# Shaping a minibinder for a Bacillales oxidoreductase

The target is an oxidoreductase molybdopterin-binding domain-containing protein from Bacillales, or possibly one domain of it.

Target sequence: MEIAVYDEKIGSERLTADELAAIGPLHLSAAERVEGVSGRAVDFLQWYAAWRSRHGAEGQPMPKRLGVRAADEFEASVPWAQLERALLLYRQEDGQPLKKGYPLRLYVPDGSSDCLNVKSVVQIRFLYEGDPQEGADYGFRNEISPDQLRKREAK

Starting 86-residue minibinder: GEVPELSPKKGEPPSKEDLEAAKKFIKNPKLLEEFLKENVKSPEVVAALKKMAERYQRLKAQGFVFDEDSLDKWADYFLRIYLAVQ

Folding the sequences together gives this model.
Amino acid sequence: MEIAVYDEKIGSERLTADELAAIGPLHLSAAERVEGVSGRAVDFLQWYAAWRSRHGAEGQPMPKRLGVRAADEFEASVPWAQLERALLLYRQEDGQPLKKGYPLRLYVPDGSSDCLNVKSVVQIRFLYEGDPQEGADYGFRNEISPDQLRKREAK
Amino acid sequence: GEVPELSPKKGEPPSKEDLEAAKKFIKNPKLLEEFLKENVKSPEVVAALKKMAERYQRLKAQGFVFDEDSLDKWADYFLRIYLAVQ
Repeated sequence: MEIAVYDEKIGSERLTADELAAIGPLHLSAAERVEGVSGRAVDFLQWYAAWRSRHGAEGQPMPKRLGVRAADEFEASVPWAQLERALLLYRQEDGQPLKKGYPLRLYVPDGSSDCLNVKSVVQIRFLYEGDPQEGADYGFRNEISPDQLRKREAK
Repeated sequence: GEVPELSPKKGEPPSKEDLEAAKKFIKNPKLLEEFLKENVKSPEVVAALKKMAERYQRLKAQGFVFDEDSLDKWADYFLRIYLAVQ
């Protein structure tokens, strides 16, 4: 199973979890950052820096948000500021494929909601637009959001 | 009637009882319909919550296997929609 990585300023790539992890320079046990979670992970921010470097994009502005989509179509959108200790979990500690959350799990230890810890990530997107004051969010693409419902009710 | 009750509060983490009730509504369209008739007046909220249940049924029919942690996230989002205009 492959993960689709898309960055509107850099390009797109499809990678297995192992191919994705091999790009990242900092590997760690998930337990180092997430209590009660084991497995082999890469540091997210250093992974992204390496990924954009392989595409010749070191000098471009950084994204404002990370977007991920799960196999069940659930999505999360995480402000870049919350990603300091984020990690991508790609294998069990014993080296076997993930039993839960295959092919890839996102953990955001400094995230504003547990819903940002997304299992079975199949799509990663880097977002350069949006309201900079908007916090993390989650839900389903192409659905009316709770905020949109509140704005319509206020009219 | 054994229609579960919901009592979530804005700005607070959802209770375990509210999460479990939301999961039941997501999984059971008849139960959700009964709940919506008595508890939700906004047609837009009704439509949004029904879309979640329809998505669940479609993915399940396609062979997707949900785990409880993933359903907790769906349930959290269900409750956010429910609270949007309450």

The site on the target combines an acidic patch at Asp72 and Glu73, the basic Lys119, an aromatic surface around Phe74, Tyr138 and Phe140, and a helix carrying Pro146, Leu149, Arg152 and Glu153. The binder faces it mainly with its third and fourth helices. All structures and binding effects here come from computation, not from experiment.

Each variant makes substitutions in the incumbent, the best binder so far, and is compared with it.

## Around target Asp72

Q: What happens on changing phenylalanine 64 to tyrosine and tryptophan 74 to tyrosine? The binder's loop residue Phe64 rests on target Ala71 and Asp72. Its Trp74, in helix 4, hydrogen-bonds to target Asp72 and lies against Phe140.

A: Predicted binding is stronger, and this becomes the incumbent. Both tyrosines keep the old packing, while binder Tyr74 now bonds to the backbone of target Asp72, and binder Ser70 also bonds to that aspartate. The smaller ring at 74 may fit better, but neither substitution is tested alone.

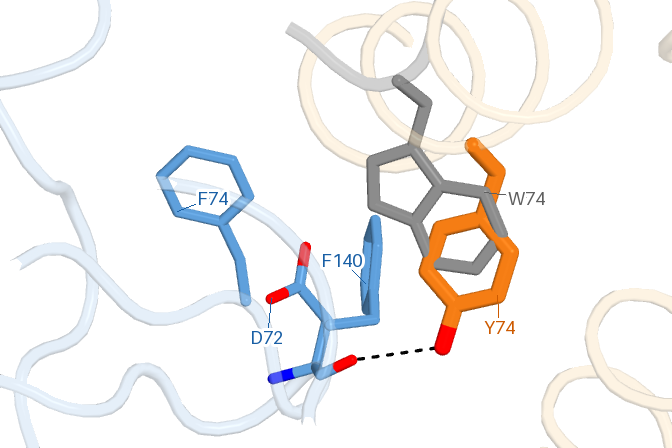
Tryptophan 74 to tyrosine beside target Asp72, Phe74 and Phe140, with the old side chain gray, the new one orange and target residues blue. The close-ups each come from a single predicted structure, whose polar contacts are dashed; the discussion ignores those that don't recur across predictions.

Q: What about lysine 73 to arginine, where the lysine, in helix 4, leans on target Phe74?

A: The variant is predicted to bind more tightly and is carried forward. Arginine keeps that contact, adding a salt bridge to target Asp72 and a hydrogen bond to the Lys119 backbone. Its broad guanidinium group probably links partners that lysine's amine cannot span.

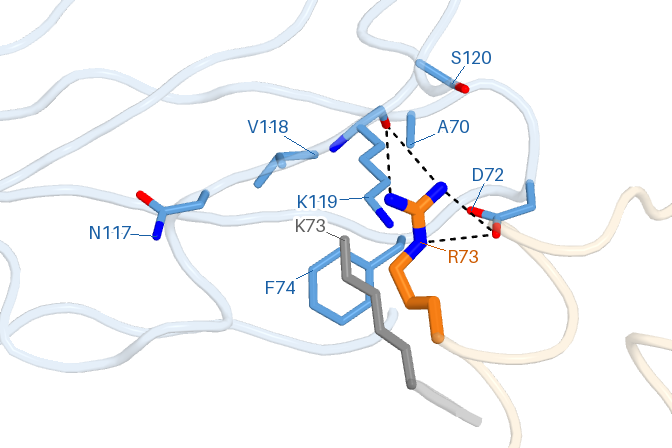
Lysine 73 to arginine among target residues including Asp72, Phe74 and Lys119.

## Along the target helix

Q: How do serine 42 to aspartate and isoleucine 81 to leucine fare together? The serine, in a loop, grazes target Glu153. The isoleucine, in helix 4, covers target Ser145, Pro146 and Leu149.

A: By the model, this variant is less likely to bind. The aspartate pairs with target Arg152 but sits near the negative Glu153, and the leucine loses target Leu149. Repulsion and thinner packing may outweigh the new salt bridge.

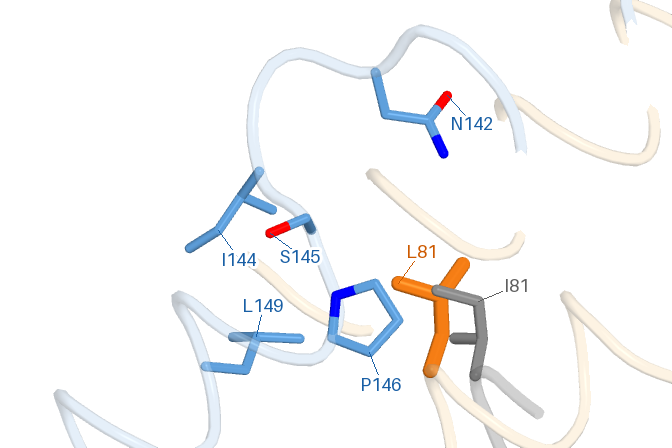
Isoleucine 81 to leucine near target Ser145, Pro146 and Leu149.

Q: What if serine 42 to aspartate comes with glutamate 5 to threonine, at a loop position with no lasting target contact?

A: Predicted binding is weaker. The threonine makes no lasting contact either, and the aspartate again meets target Arg152 and Glu153. In both aspartate variants, binder Arg55 loses its salt bridge to target Glu143, which casts suspicion on the shared substitution without isolating it.

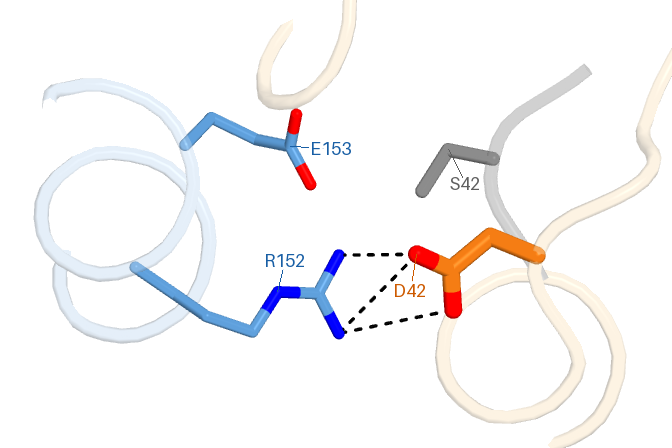
Serine 42 to aspartate with target Arg152 and Glu153.

Q: And isoleucine 81 to leucine with aspartate 76 to asparagine? This helix 4 aspartate only brushes target Cys115.

A: The pair is predicted to bind more weakly, so the incumbent stands. The asparagine has no stable partner, the leucine loses target Ser145, and binder Arg80 leaves target Cys115. These small packing losses may add up.

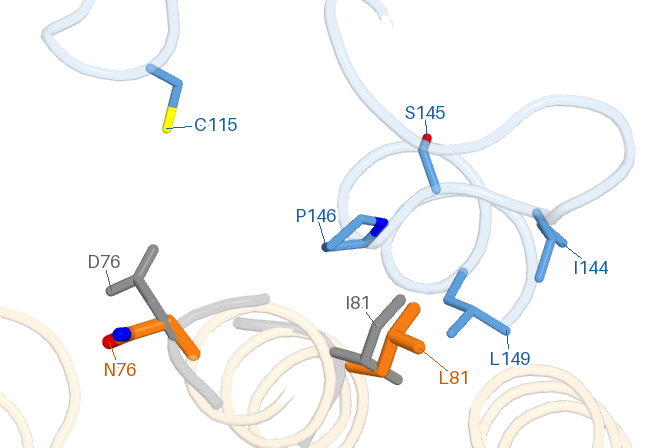
Isoleucine 81 to leucine and aspartate 76 to asparagine, with target Cys115, Ser145, Pro146 and Leu149.

## The aromatic surface and its neighbours

Q: What follows from leucine 59 to methionine, tyrosine 77 to arginine and isoleucine 81 to valine? The leucine, in helix 3, touches target Asp72 and Glu73. The tyrosine, in helix 4, spans target Tyr138, Gly139, Phe140 and Pro146, a turn from the isoleucine.

A: The variant is far less likely to bind, by the model, which cannot place it reliably on the target. A charge on this largely nonpolar surface is a plausible cause, but there are no dependable contacts to check.

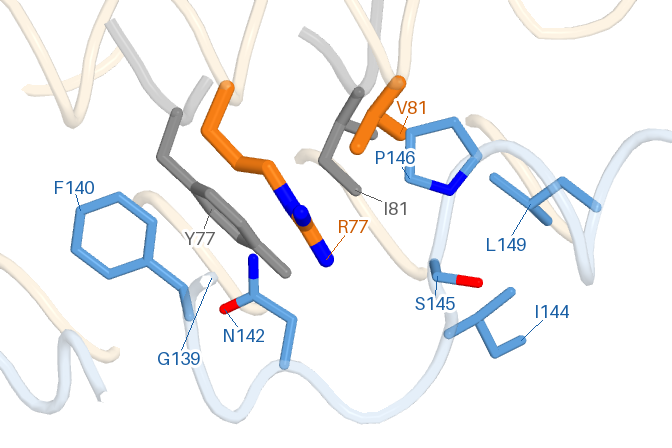
Tyrosine 77 to arginine and isoleucine 81 to valine, with target Phe140, Pro146 and Leu149.

Q: What about tyrosine 64 to phenylalanine, arginine 73 to lysine and tyrosine 74 to arginine? All the outgoing residues touch target Asp72.

A: Predicted binding is much weaker. Binder Arg74 gains a salt bridge to target Asp72, but position 73 loses its own, and binder Asp69 parts from target Lys119. Moving the arginine apparently fails to replace the old network, though the blame may be shared.

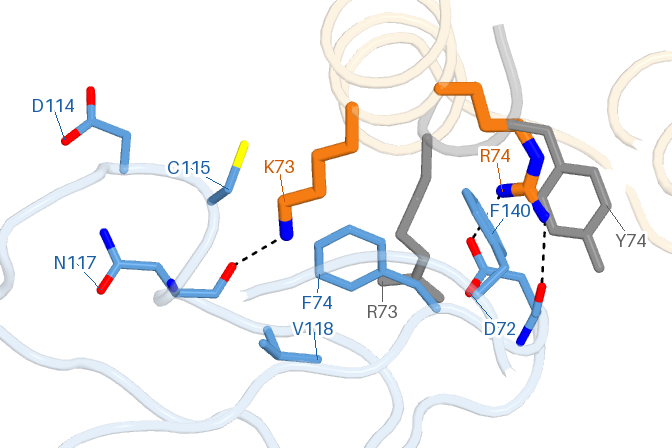
Arginine 73 to lysine and tyrosine 74 to arginine, with target Asp72, Phe74 and Phe140.

Q: How does tyrosine 77 to leucine do alongside serine 42 to aspartate and isoleucine 81 to leucine? The tyrosine covers the aromatic surface, and the others face the target helix.

A: This variant is predicted to bind more tightly, and all three substitutions enter the incumbent. Binder Leu77 keeps the tyrosine's partners and adds target Phe74. The other two substitutions make the same contacts as when they lost as a pair, so Leu77 makes the difference in this setting. Its compact, nonpolar side chain probably nests better among the rings.

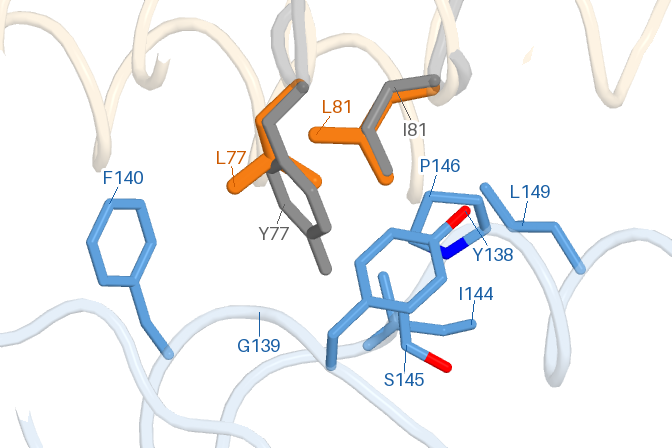
Tyrosine 77 to leucine and isoleucine 81 to leucine, with target Tyr138, Phe140 and Pro146.

## Target Leu149 and the Asp72 patch

Q: What does valine 45 to glutamate do? The valine, in helix 3, sits against target Leu149.

A: It makes predicted binding much weaker. The glutamate only skims target Leu149 and Arg152, apparently giving up a hydrophobic contact with no salt bridge in return.

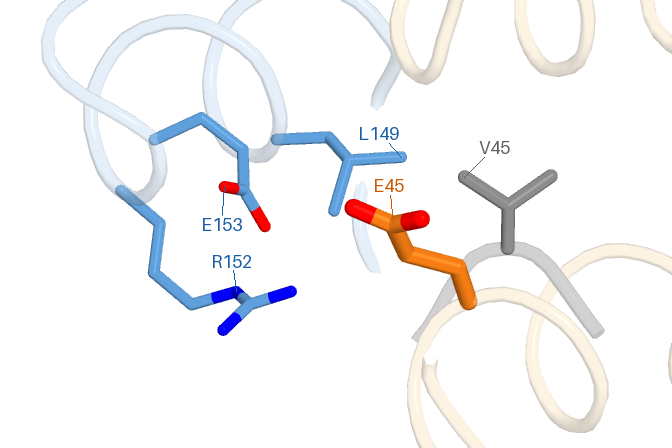
Valine 45 to glutamate near target Leu149, Arg152 and Glu153.

Q: What about arginine 73 to valine, where the arginine connects target Asp72, Phe74 and Lys119?

A: The model finds this variant far less likely to bind. Valine retains only target Phe74, and binder Ser70 loses its bond to target Asp72. This lone substitution suggests that packing cannot replace arginine's reach and polar bonds.

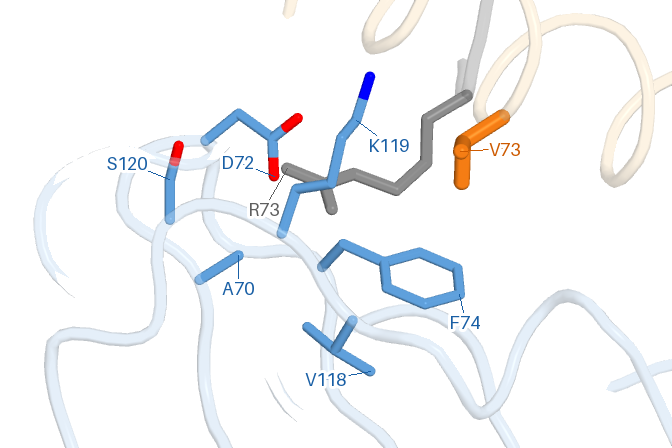
Arginine 73 to valine with target Asp72, Phe74 and Lys119.

Q: How do arginine 73 to glycine and tyrosine 74 to glutamine fare? Both old side chains bond to target Asp72.

A: Binding is predicted to be much weaker. The glutamine still bonds to target Asp72 and touches Phe140, but the glycine hardly reaches target Phe74 and Cys115. Losing arginine probably matters, and glycine may also loosen the helix.

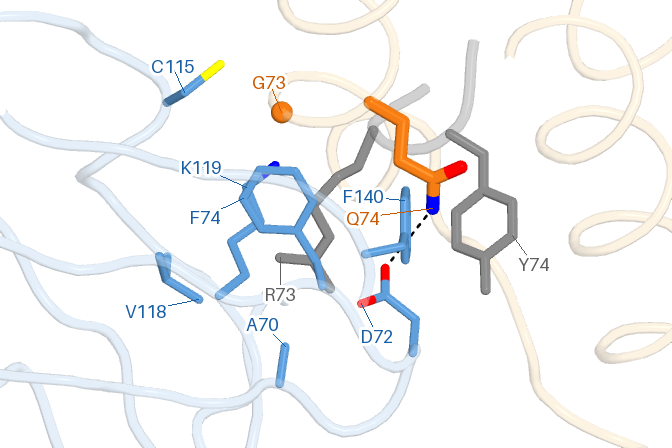
Arginine 73 to glycine and tyrosine 74 to glutamine, with target Asp72, Phe74 and Phe140.

Q: What happens with valine 45 to tyrosine, at the contact with target Leu149?

A: The variant is predicted to bind far more weakly. The ring still touches that leucine, but binder Asp42 loses its salt bridge to target Arg152. Extra bulk may displace the neighbouring loop, though the contacts only partly explain so large a drop.

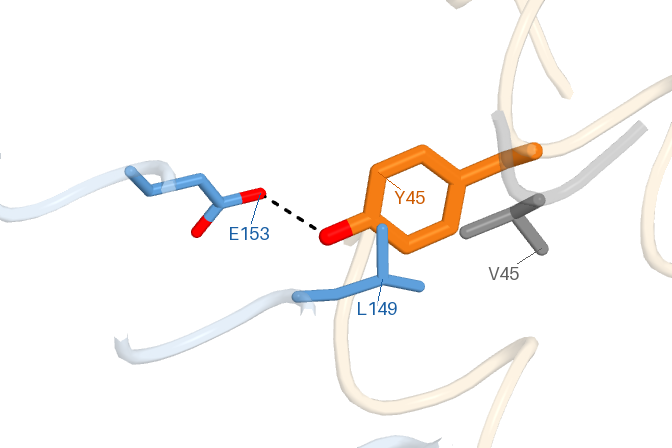
Valine 45 to tyrosine beside target Leu149 and Glu153.

## The salt bridges and helix 4

Q: What comes of glutamate 44 to aspartate, arginine 73 to histidine and arginine 80 to tryptophan? Binder Glu44, in helix 3, pairs with target Arg152, and binder Arg73 with target Asp72. Binder Arg80 bonds to target Tyr138 and lies along Cys115 and Pro146.

A: Predicted binding is far weaker. The aspartate keeps its salt bridge, but the histidine holds only target Phe74. The tryptophan settles on target Pro146 and Leu149, perhaps crowding out binder Leu81, which loses its packing.

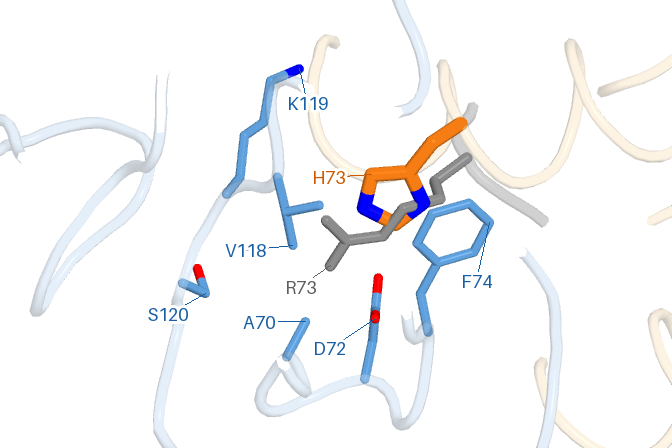
Arginine 73 to histidine with target Asp72, Phe74 and Lys119.

Q: What about arginine 58 to lysine, arginine 73 to threonine and leucine 77 to tyrosine? The arginines pair with target Glu73 and Asp72 respectively, and the leucine sits on the aromatic surface.

A: By the model, binding is much less likely. Both salt bridges vanish, although the threonine bonds to target Lys119 and the tyrosine keeps most of the packing. A poorer grip on the acidic patch is one likely contributor.

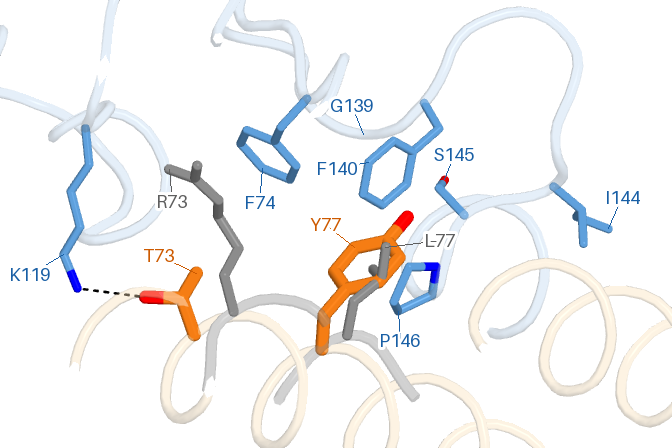
Leucine 77 to tyrosine and arginine 73 to threonine, with target Phe74, Lys119 and Phe140.

Q: What does leucine 81 to valine do alone? The leucine rests on target Ser145 and Pro146.

A: Predicted binding is much weaker, and no trustworthy arrangement of the complex emerges. Isoleucine, which also branches near the backbone, is tolerated here in earlier designs, so valine may simply be too short.

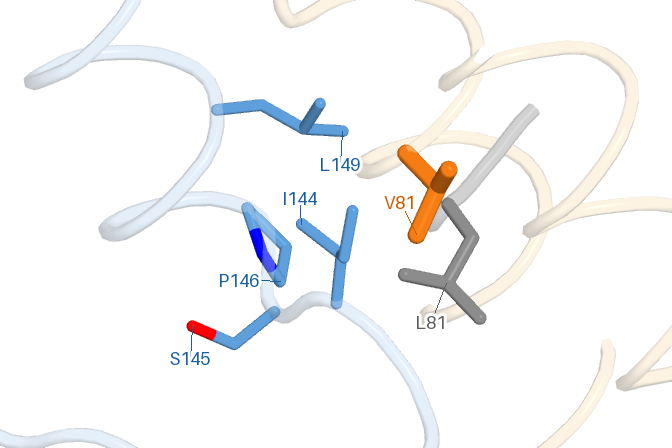
Leucine 81 to valine with target Ser145, Pro146 and Leu149.

## The edges of the interface

Q: How do glutamate 44 to aspartate and tyrosine 64 to lysine fare? The glutamate pairs with target Arg152, and the tyrosine covers target Ala71 and Asp72.

A: The variant is predicted to bind more weakly. The aspartate keeps the salt bridge and adds target Ile144, while the lysine finds no regular partner. Losing the ring seems the likelier cause, but it is not tested separately.

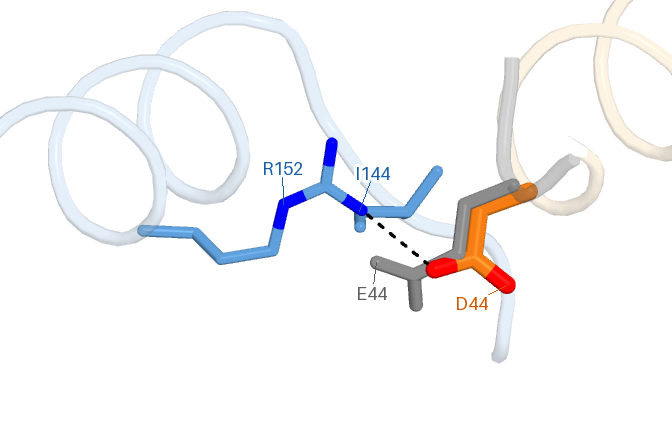
Glutamate 44 to aspartate beside target Ile144 and Arg152.

Q: What about glutamate 44 to glutamine and lysine 51 to tyrosine? These helix 3 residues meet target Arg152 and Glu143 respectively.

A: The model rates binding far less likely and leaves the binder's position uncertain. Neutral glutamine cannot form a salt bridge, and tyrosine removes a positive charge near an acid, so either could contribute.

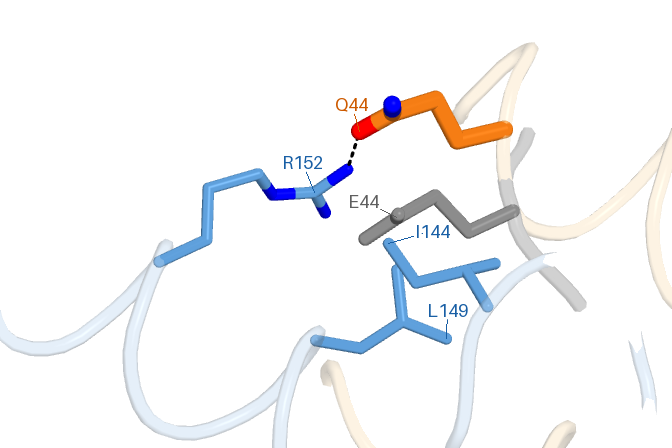
Glutamate 44 to glutamine with target Ile144, Leu149 and Arg152.

Q: What follows from glutamate 44 to phenylalanine, tyrosine 64 to methionine and tyrosine 74 to glutamate? The old glutamate pairs with target Arg152, and both tyrosines touch target Asp72.

A: Predicted binding is far weaker, with no reliable complex to inspect. A negative charge near target Asp72 and the loss of the acid facing Arg152 are both plausible reasons.

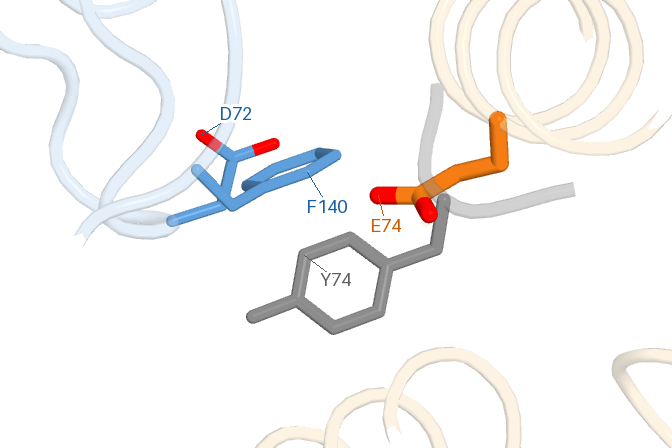
Tyrosine 74 to glutamate with target Asp72 and Phe140.

## The whole interface

The best design is the variant that introduces binder Leu77, and its predicted binding is far stronger than the start's, with a confidently modelled interface. It carries serine 42 to aspartate, phenylalanine 64 to tyrosine, lysine 73 to arginine, tryptophan 74 to tyrosine, tyrosine 77 to leucine and isoleucine 81 to leucine.

Final sequence: GEVPELSPKKGEPPSKEDLEAAKKFIKNPKLLEEFLKENVKDPEVVAALKKMAERYQRLKAQGYVFDEDSLDRYADLFLRLYLAVQ

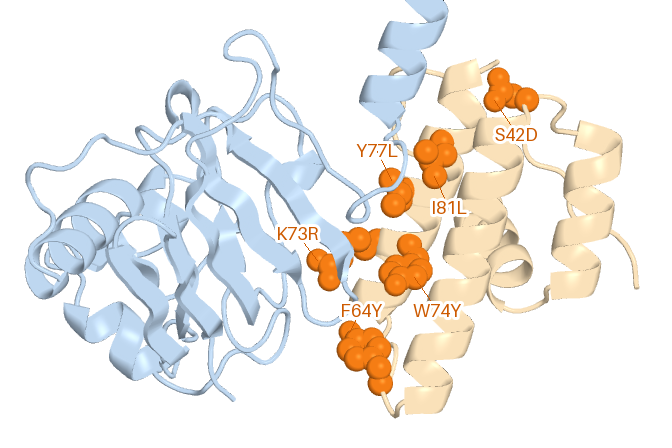
The final complex, with the target pale blue, the binder pale orange and side chains that differ from the start as orange spheres.

Around target Asp72, the predictions favor binder Arg73, supported by rings at 64 and 74. They favor leucine at binder position 77 for the aromatic surface, compact valine at 45 against target Leu149, and leucine or isoleucine at 81 against target Pro146. At the edges, the favored designs keep an acid at binder position 44 for target Arg152, and arginines at 55, 58 and 80. Binder Asp42 and Leu81 come along without showing a benefit of their own.

The predictions argue against shortening binder residues 73 or 81, and against an acid or a bulky ring at 45. Less certainly, since the evidence comes from combined substitutions, they also favor keeping charged side chains out of binder positions 64, 74 and 77.